Scientist: The target is a GNAT family N-acetyltransferase from Paenibacillus: MKIAFEIKVPEAEAFFGLMNEAADANARYEALLSAGPNVIAAYDGEKLVGVGAGGDVTVHPAYLRRDIEHNMKKLVRW

The starting antibody Fv, numbered sequentially along each chain, is: VH: EVQLQQSGAELVKPGASVKLSCTASGFNITNDQIHWVKQRPEQGLEWIGRIVLKTGTTRYDPKFQGKATITADTSSNSAYLQVSSLTSEDTAVYYCARLDINLLAMDYWGQGTSVTVSS VL: DIQMTQTTSSLSASLGDRVTISCRASQDVDYDVNWYQQKPDGTVKLLIYYTSKLFSGVPSRFSGSGSGTDYSLTISNLEQEDVATYFCQQDLEPPFTFGGGTKLEIK

Colleague: All the structures and changes in binding here are computed, not measured.

Scientist: The first round is light D30E/D32E/L92F. Both aspartates hydrogen-bond to target H70, light D32 forms a salt bridge with target K74, and the light L92 backbone bonds to target R77. What happens?

Colleague: The variant is expected to be a weaker binder. It has no reliable modelled pose, so its contacts are unknown. Longer acids or a bulky ring might disturb that polar network, but no single swap can be blamed.

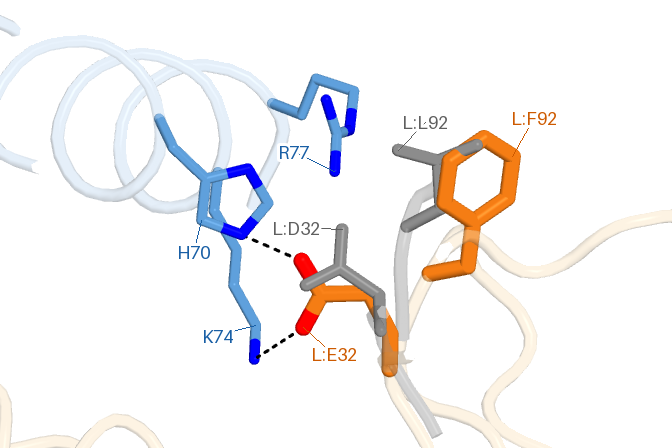
Light D32E and L92F near target H70, K74 and R77, with old side chains gray, new ones orange and target residues blue. Dashes in these pictures mark polar contacts in a single prediction; the text follows the consensus of the predictions, so the two can differ.

Scientist: What about heavy T57S, in CDR-H2? The threonine only grazes target N38.

Colleague: Predicted binding is essentially unchanged. Serine grazes N38 too, and light P94 picks up contact with target R77. Threonine's methyl seems to contribute little, and the starting sequence remains the working design.

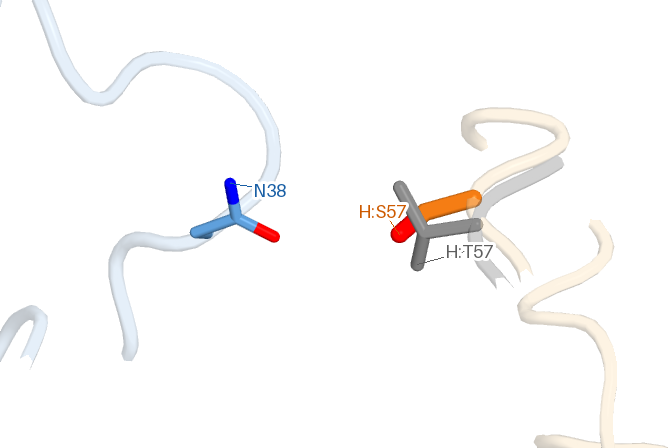
Heavy T57S beside target N38.

Scientist: Light E93, in CDR-L3, just brushes target R77. How does E93R fare?

Colleague: It is predicted to be tolerated, with no gain, so it is set aside. The arginine also brushes R77, while light L92 now packs against that residue. Indifference to a charge reversal suggests the glutamate forms no important ion pair.

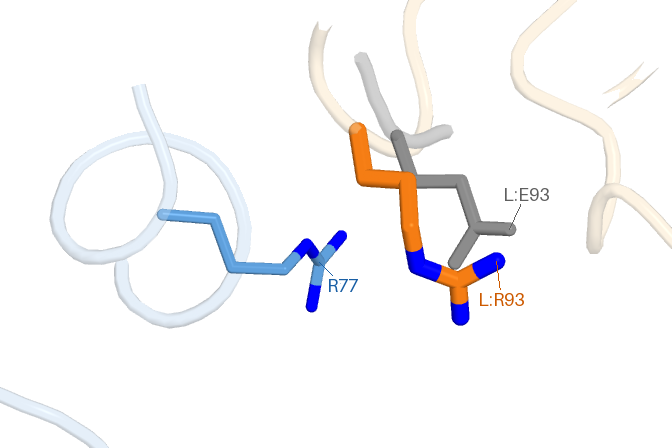
Light E93R beside target R77.

Scientist: Next is heavy Q33F/L53P/T55S. Q33 skims target W78, L53 has no lasting contact, and T55 rests against target P37.

Colleague: This is predicted to boost binding greatly, and it becomes the working design. Heavy F33 packs against target I7, L75 and W78. Heavy P53 stays off the target, while heavy S55 keeps the P37 contact and hydrogen-bonds to target N38, as heavy T57 now does. Heavy I101 gains packing on target I7 and heavy N102 on target F5, though light Y50 eases away from target H70.

Scientist: Is the phenylalanine responsible?

Colleague: Plausibly, since a nonpolar ring suits those three hydrophobic side chains better than a polar amide. But the swaps come together, so the credit cannot be divided.

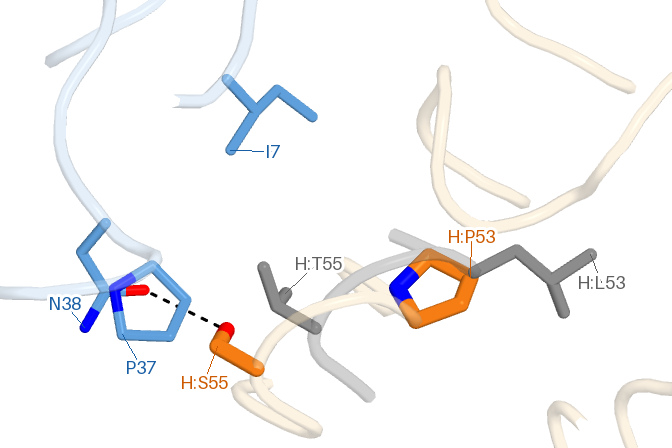
Heavy T55S and L53P with target I7, P37 and N38.

Scientist: And light Y31S? That CDR-L1 tyrosine has a glancing contact with target R66.

Colleague: Affinity is expected to stay about level. Serine makes no persistent contact, so the ring's touch probably counts for little. The tyrosine stays.

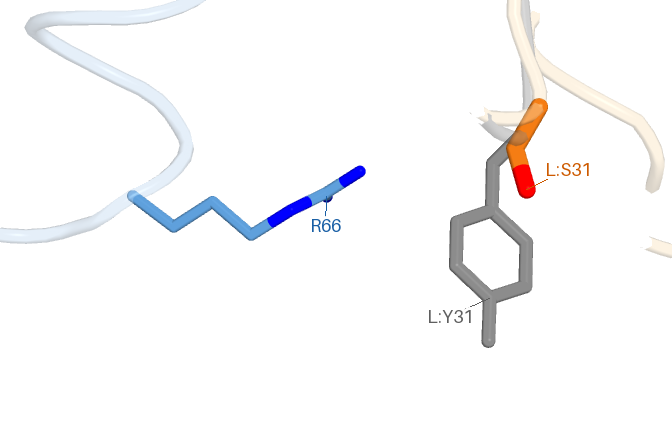
Light Y31S near target R66.

Scientist: Light Y50, in CDR-L2, now only skims target R66 and H70. What does Y50F do?

Colleague: The swap is predicted to be neutral and is not kept. Phenylalanine skims H70 alone, which suggests the hydroxyl is dispensable at this edge of the interface.

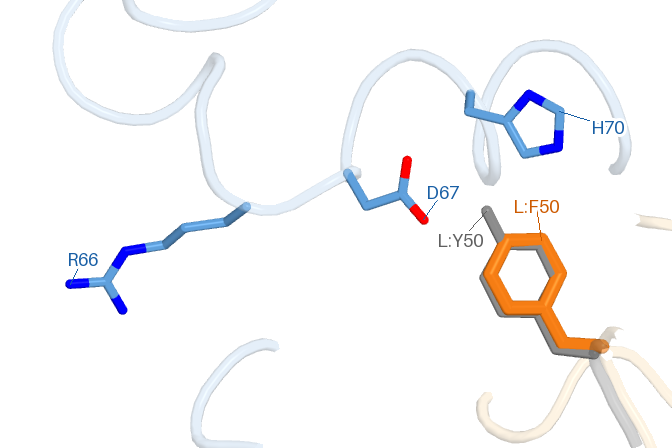
Light Y50F with target R66, D67 and H70.

Scientist: Heavy I101, in CDR-H3, lies against target F5, E6, I7 and L75. What comes of I101F?

Colleague: It is expected to reduce affinity sharply, so isoleucine stays. The ring still reaches F5, I7 and L75, but not E6. Heavy F33 loses L75, and heavy N102 loses both its packing on F5 and its hydrogen bond to that residue's backbone. The larger, flat side chain probably fits poorly and displaces its neighbours.

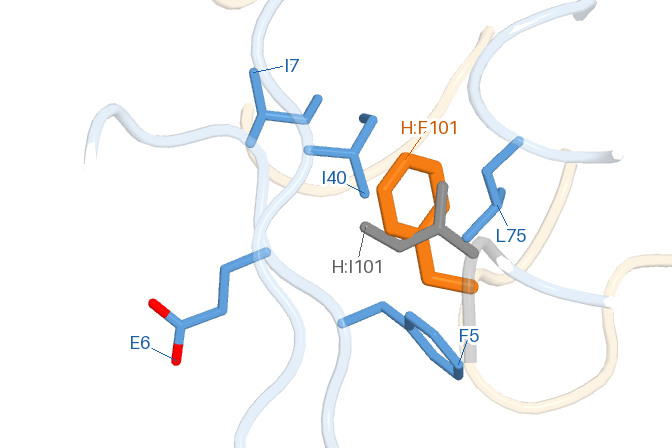
Heavy I101F among target F5, E6, I7, I40 and L75.

Scientist: In the same loop, heavy L99 sits against target W78. What about L99I?

Colleague: That is predicted to diminish binding, and it is dropped. Isoleucine still meets W78, but heavy L104 loses contact with target F5. Branching closer to the backbone may shift the loop, even though size and hydrophobicity hardly change.

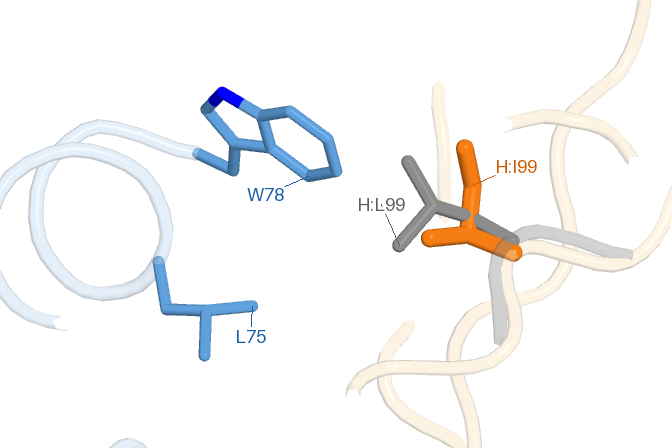
Heavy L99I with target L75 and W78.

Scientist: Light P94, in CDR-L3, also packs against target W78 at this point. How does P94L go?

Colleague: It is predicted to be advantageous, and it joins the working design. Leucine contacts the same tryptophan, so the contacts alone do not explain the gain. It may cover the indole better, or let the loop settle without proline's constraint.

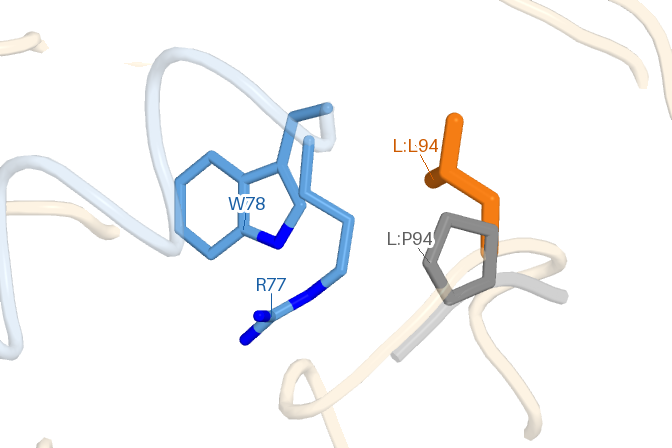
Light P94L beside target R77 and W78.

Scientist: Then comes light D30N/L94A/F96R. D30 by now just brushes target H70, while L94 and F96 both press on target W78.

Colleague: This variant is expected to be a much weaker binder and is discarded. Light N30 still brushes H70, but light A94 loses steady contact and light R96 hardly reaches W78. Heavy R50 gains packing on W78, whereas heavy F33 loses it, heavy R59 loses its bond to the W78 backbone, and heavy L104 leaves target F5. Stripping nonpolar cover from the tryptophan is a likely cause, though no swap is isolated.

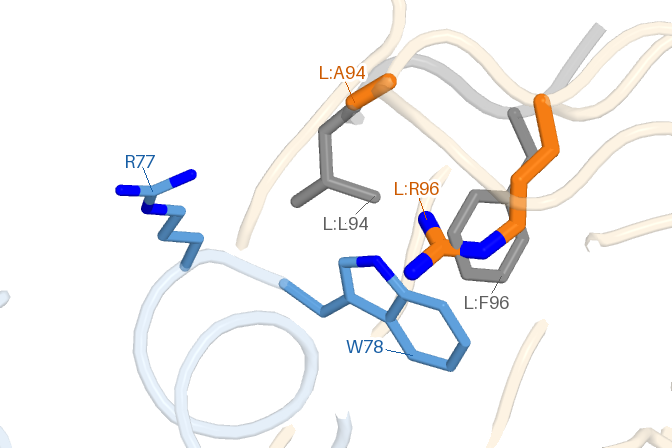
Light L94A and F96R with target R77 and W78.

Scientist: Back at heavy I101, with its contacts to target F5, E6, I7 and L75, what does I101S give?

Colleague: It is predicted to be severely damaging, so isoleucine is retained. Serine only grazes F5 and L75. Farther off, heavy T57 loses its bond to target N38, and heavy R59 loses its bond and packing with target W78. A small polar group probably leaves this hydrophobic site underfilled. Taken with the phenylalanine result, that suggests shape matters as well as hydrophobicity.

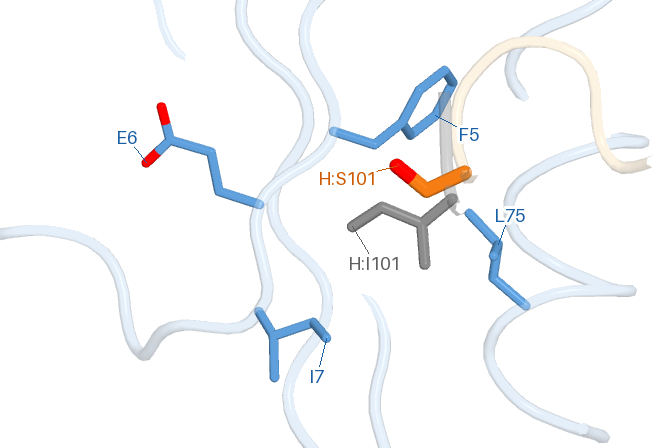
Heavy I101S with target F5, E6, I7 and L75.

Scientist: Heavy T57 hydrogen-bonds to target N38 in this working design. How does T57S do here?

Colleague: Little change in binding is predicted, and threonine stays. Serine makes only faint contact with N38, so that hydrogen bond appears to be worth little, perhaps because water can replace it.

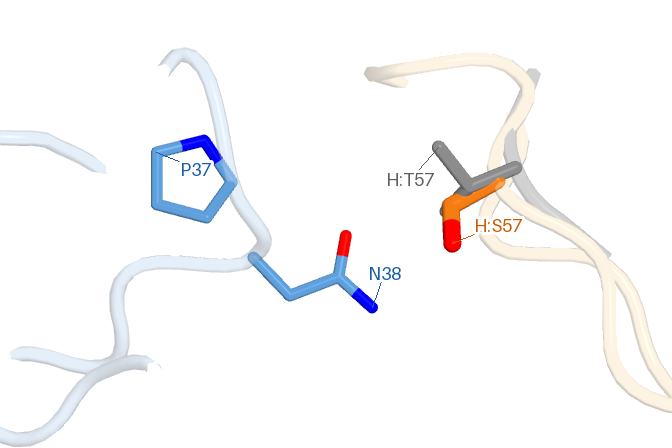
Heavy T57S near target P37 and N38.

Scientist: What about heavy N31K, in CDR-H1? The asparagine is at the fringe of target I7.

Colleague: It is predicted to be tolerated, without benefit, and is left out. Lysine is just as marginal to I7, and its charge probably points into solvent.

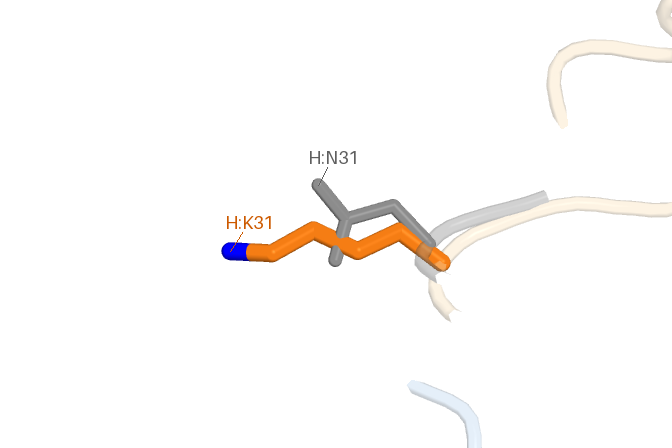
Heavy N31K, with no target residue near enough to draw.

Scientist: Light E93 still brushes target R77. What does E93R do now that leucine is next door?

Colleague: Again, expected affinity hardly moves, and glutamate remains. Arginine keeps the same faint contact, so charge here seems unimportant in either setting.

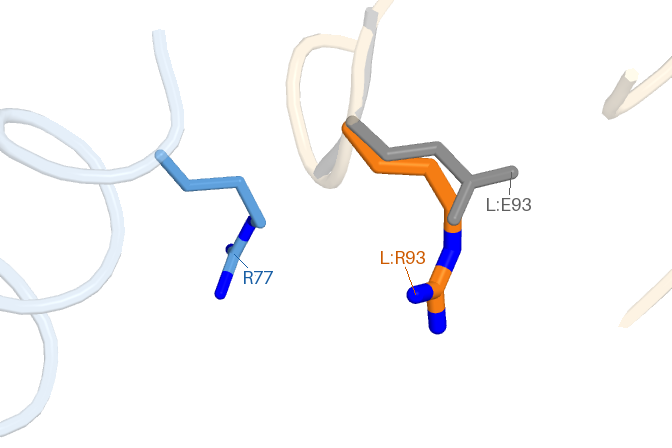
Light E93R next to target R77.

Scientist: Consider heavy N31K/V52I with light Y31D. Heavy N31 grazes target I7, heavy V52 packs against it, and light Y31 now has no stable contact.

Colleague: The combination is predicted to leave binding about the same and is not adopted. Heavy K31 grazes I7, heavy I52 packs against it, and light D31 stays clear of the target. There seems to be room for isoleucine's extra carbon, but no evident reward.

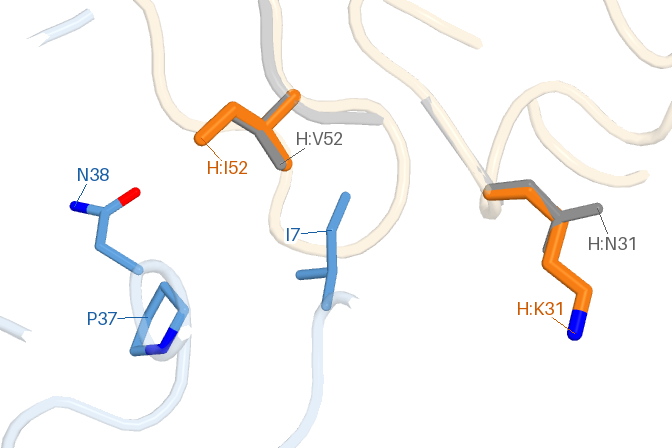
Heavy V52I and N31K with target I7, P37 and N38.

Scientist: And heavy N28D/N31K with light E93R? Heavy N28 makes no consistent contact, heavy N31 skims target I7, and light E93 skims target R77.

Colleague: Together they are predicted to be neutral, so the working design stands. Heavy D28 remains off the target, and the other two keep their faint contacts. These positions are probably too peripheral for their charges to matter much.

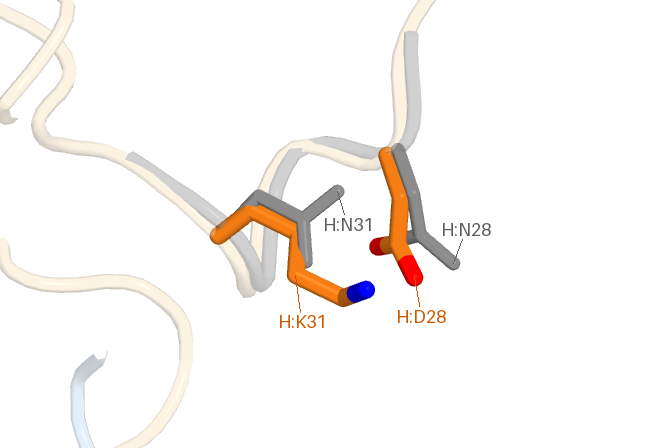
Heavy N31K and N28D, with no target residue within drawing range.

Scientist: Which design is best overall?

Colleague: The one carrying heavy Q33F/L53P/T55S and light P94L. It is expected to be a far stronger binder than the start, though its modelled interface is only moderately certain. Its sequence is: VH: EVQLQQSGAELVKPGASVKLSCTASGFNITNDFIHWVKQRPEQGLEWIGRIVPKSGTTRYDPKFQGKATITADTSSNSAYLQVSSLTSEDTAVYYCARLDINLLAMDYWGQGTSVTVSS VL: DIQMTQTTSSLSASLGDRVTISCRASQDVDYDVNWYQQKPDGTVKLLIYYTSKLFSGVPSRFSGSGSGTDYSLTISNLEQEDVATYFCQQDLELPFTFGGGTKLEIK

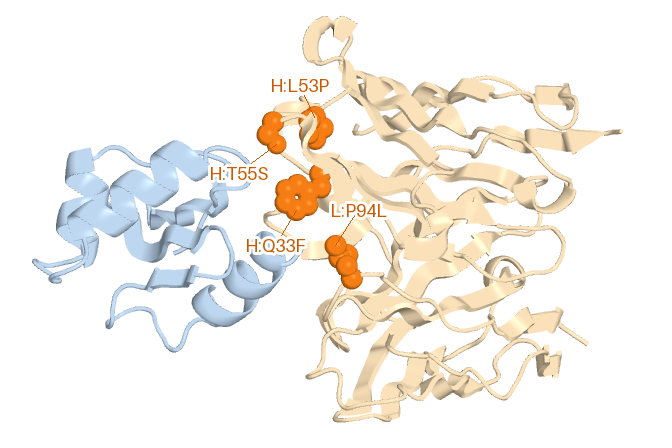
The whole final complex, with the target pale blue, the binder pale orange and side chains that differ from the start as orange spheres.

Scientist: So what does this target want from a binder?

Colleague: The predictions favor close-fitting nonpolar cover for target F5, I7, L75 and W78. That means isoleucine at heavy 101, leucine at heavy 99 and light 94, and probably phenylalanine at heavy 33 and light 96, with heavy L104 and valine or isoleucine at heavy 52 completing the surface.

Around that core, the models retain short acids at light 32 and 91 paired with target K74. They also keep hydrogen bonds from heavy R50 and R59 to the target W78 backbone, heavy K54 to the I7 backbone and heavy N102 to the F5 backbone, although none of these residues is varied alone.

The predictions argue against phenylalanine or serine at heavy 101, isoleucine at heavy 99, and the combined swaps that uncover W78 or remodel the contacts with target H70, K74 and R77. The changes tried at heavy 28, 31 and 57 and light 31, 50 and 93 offer little either way.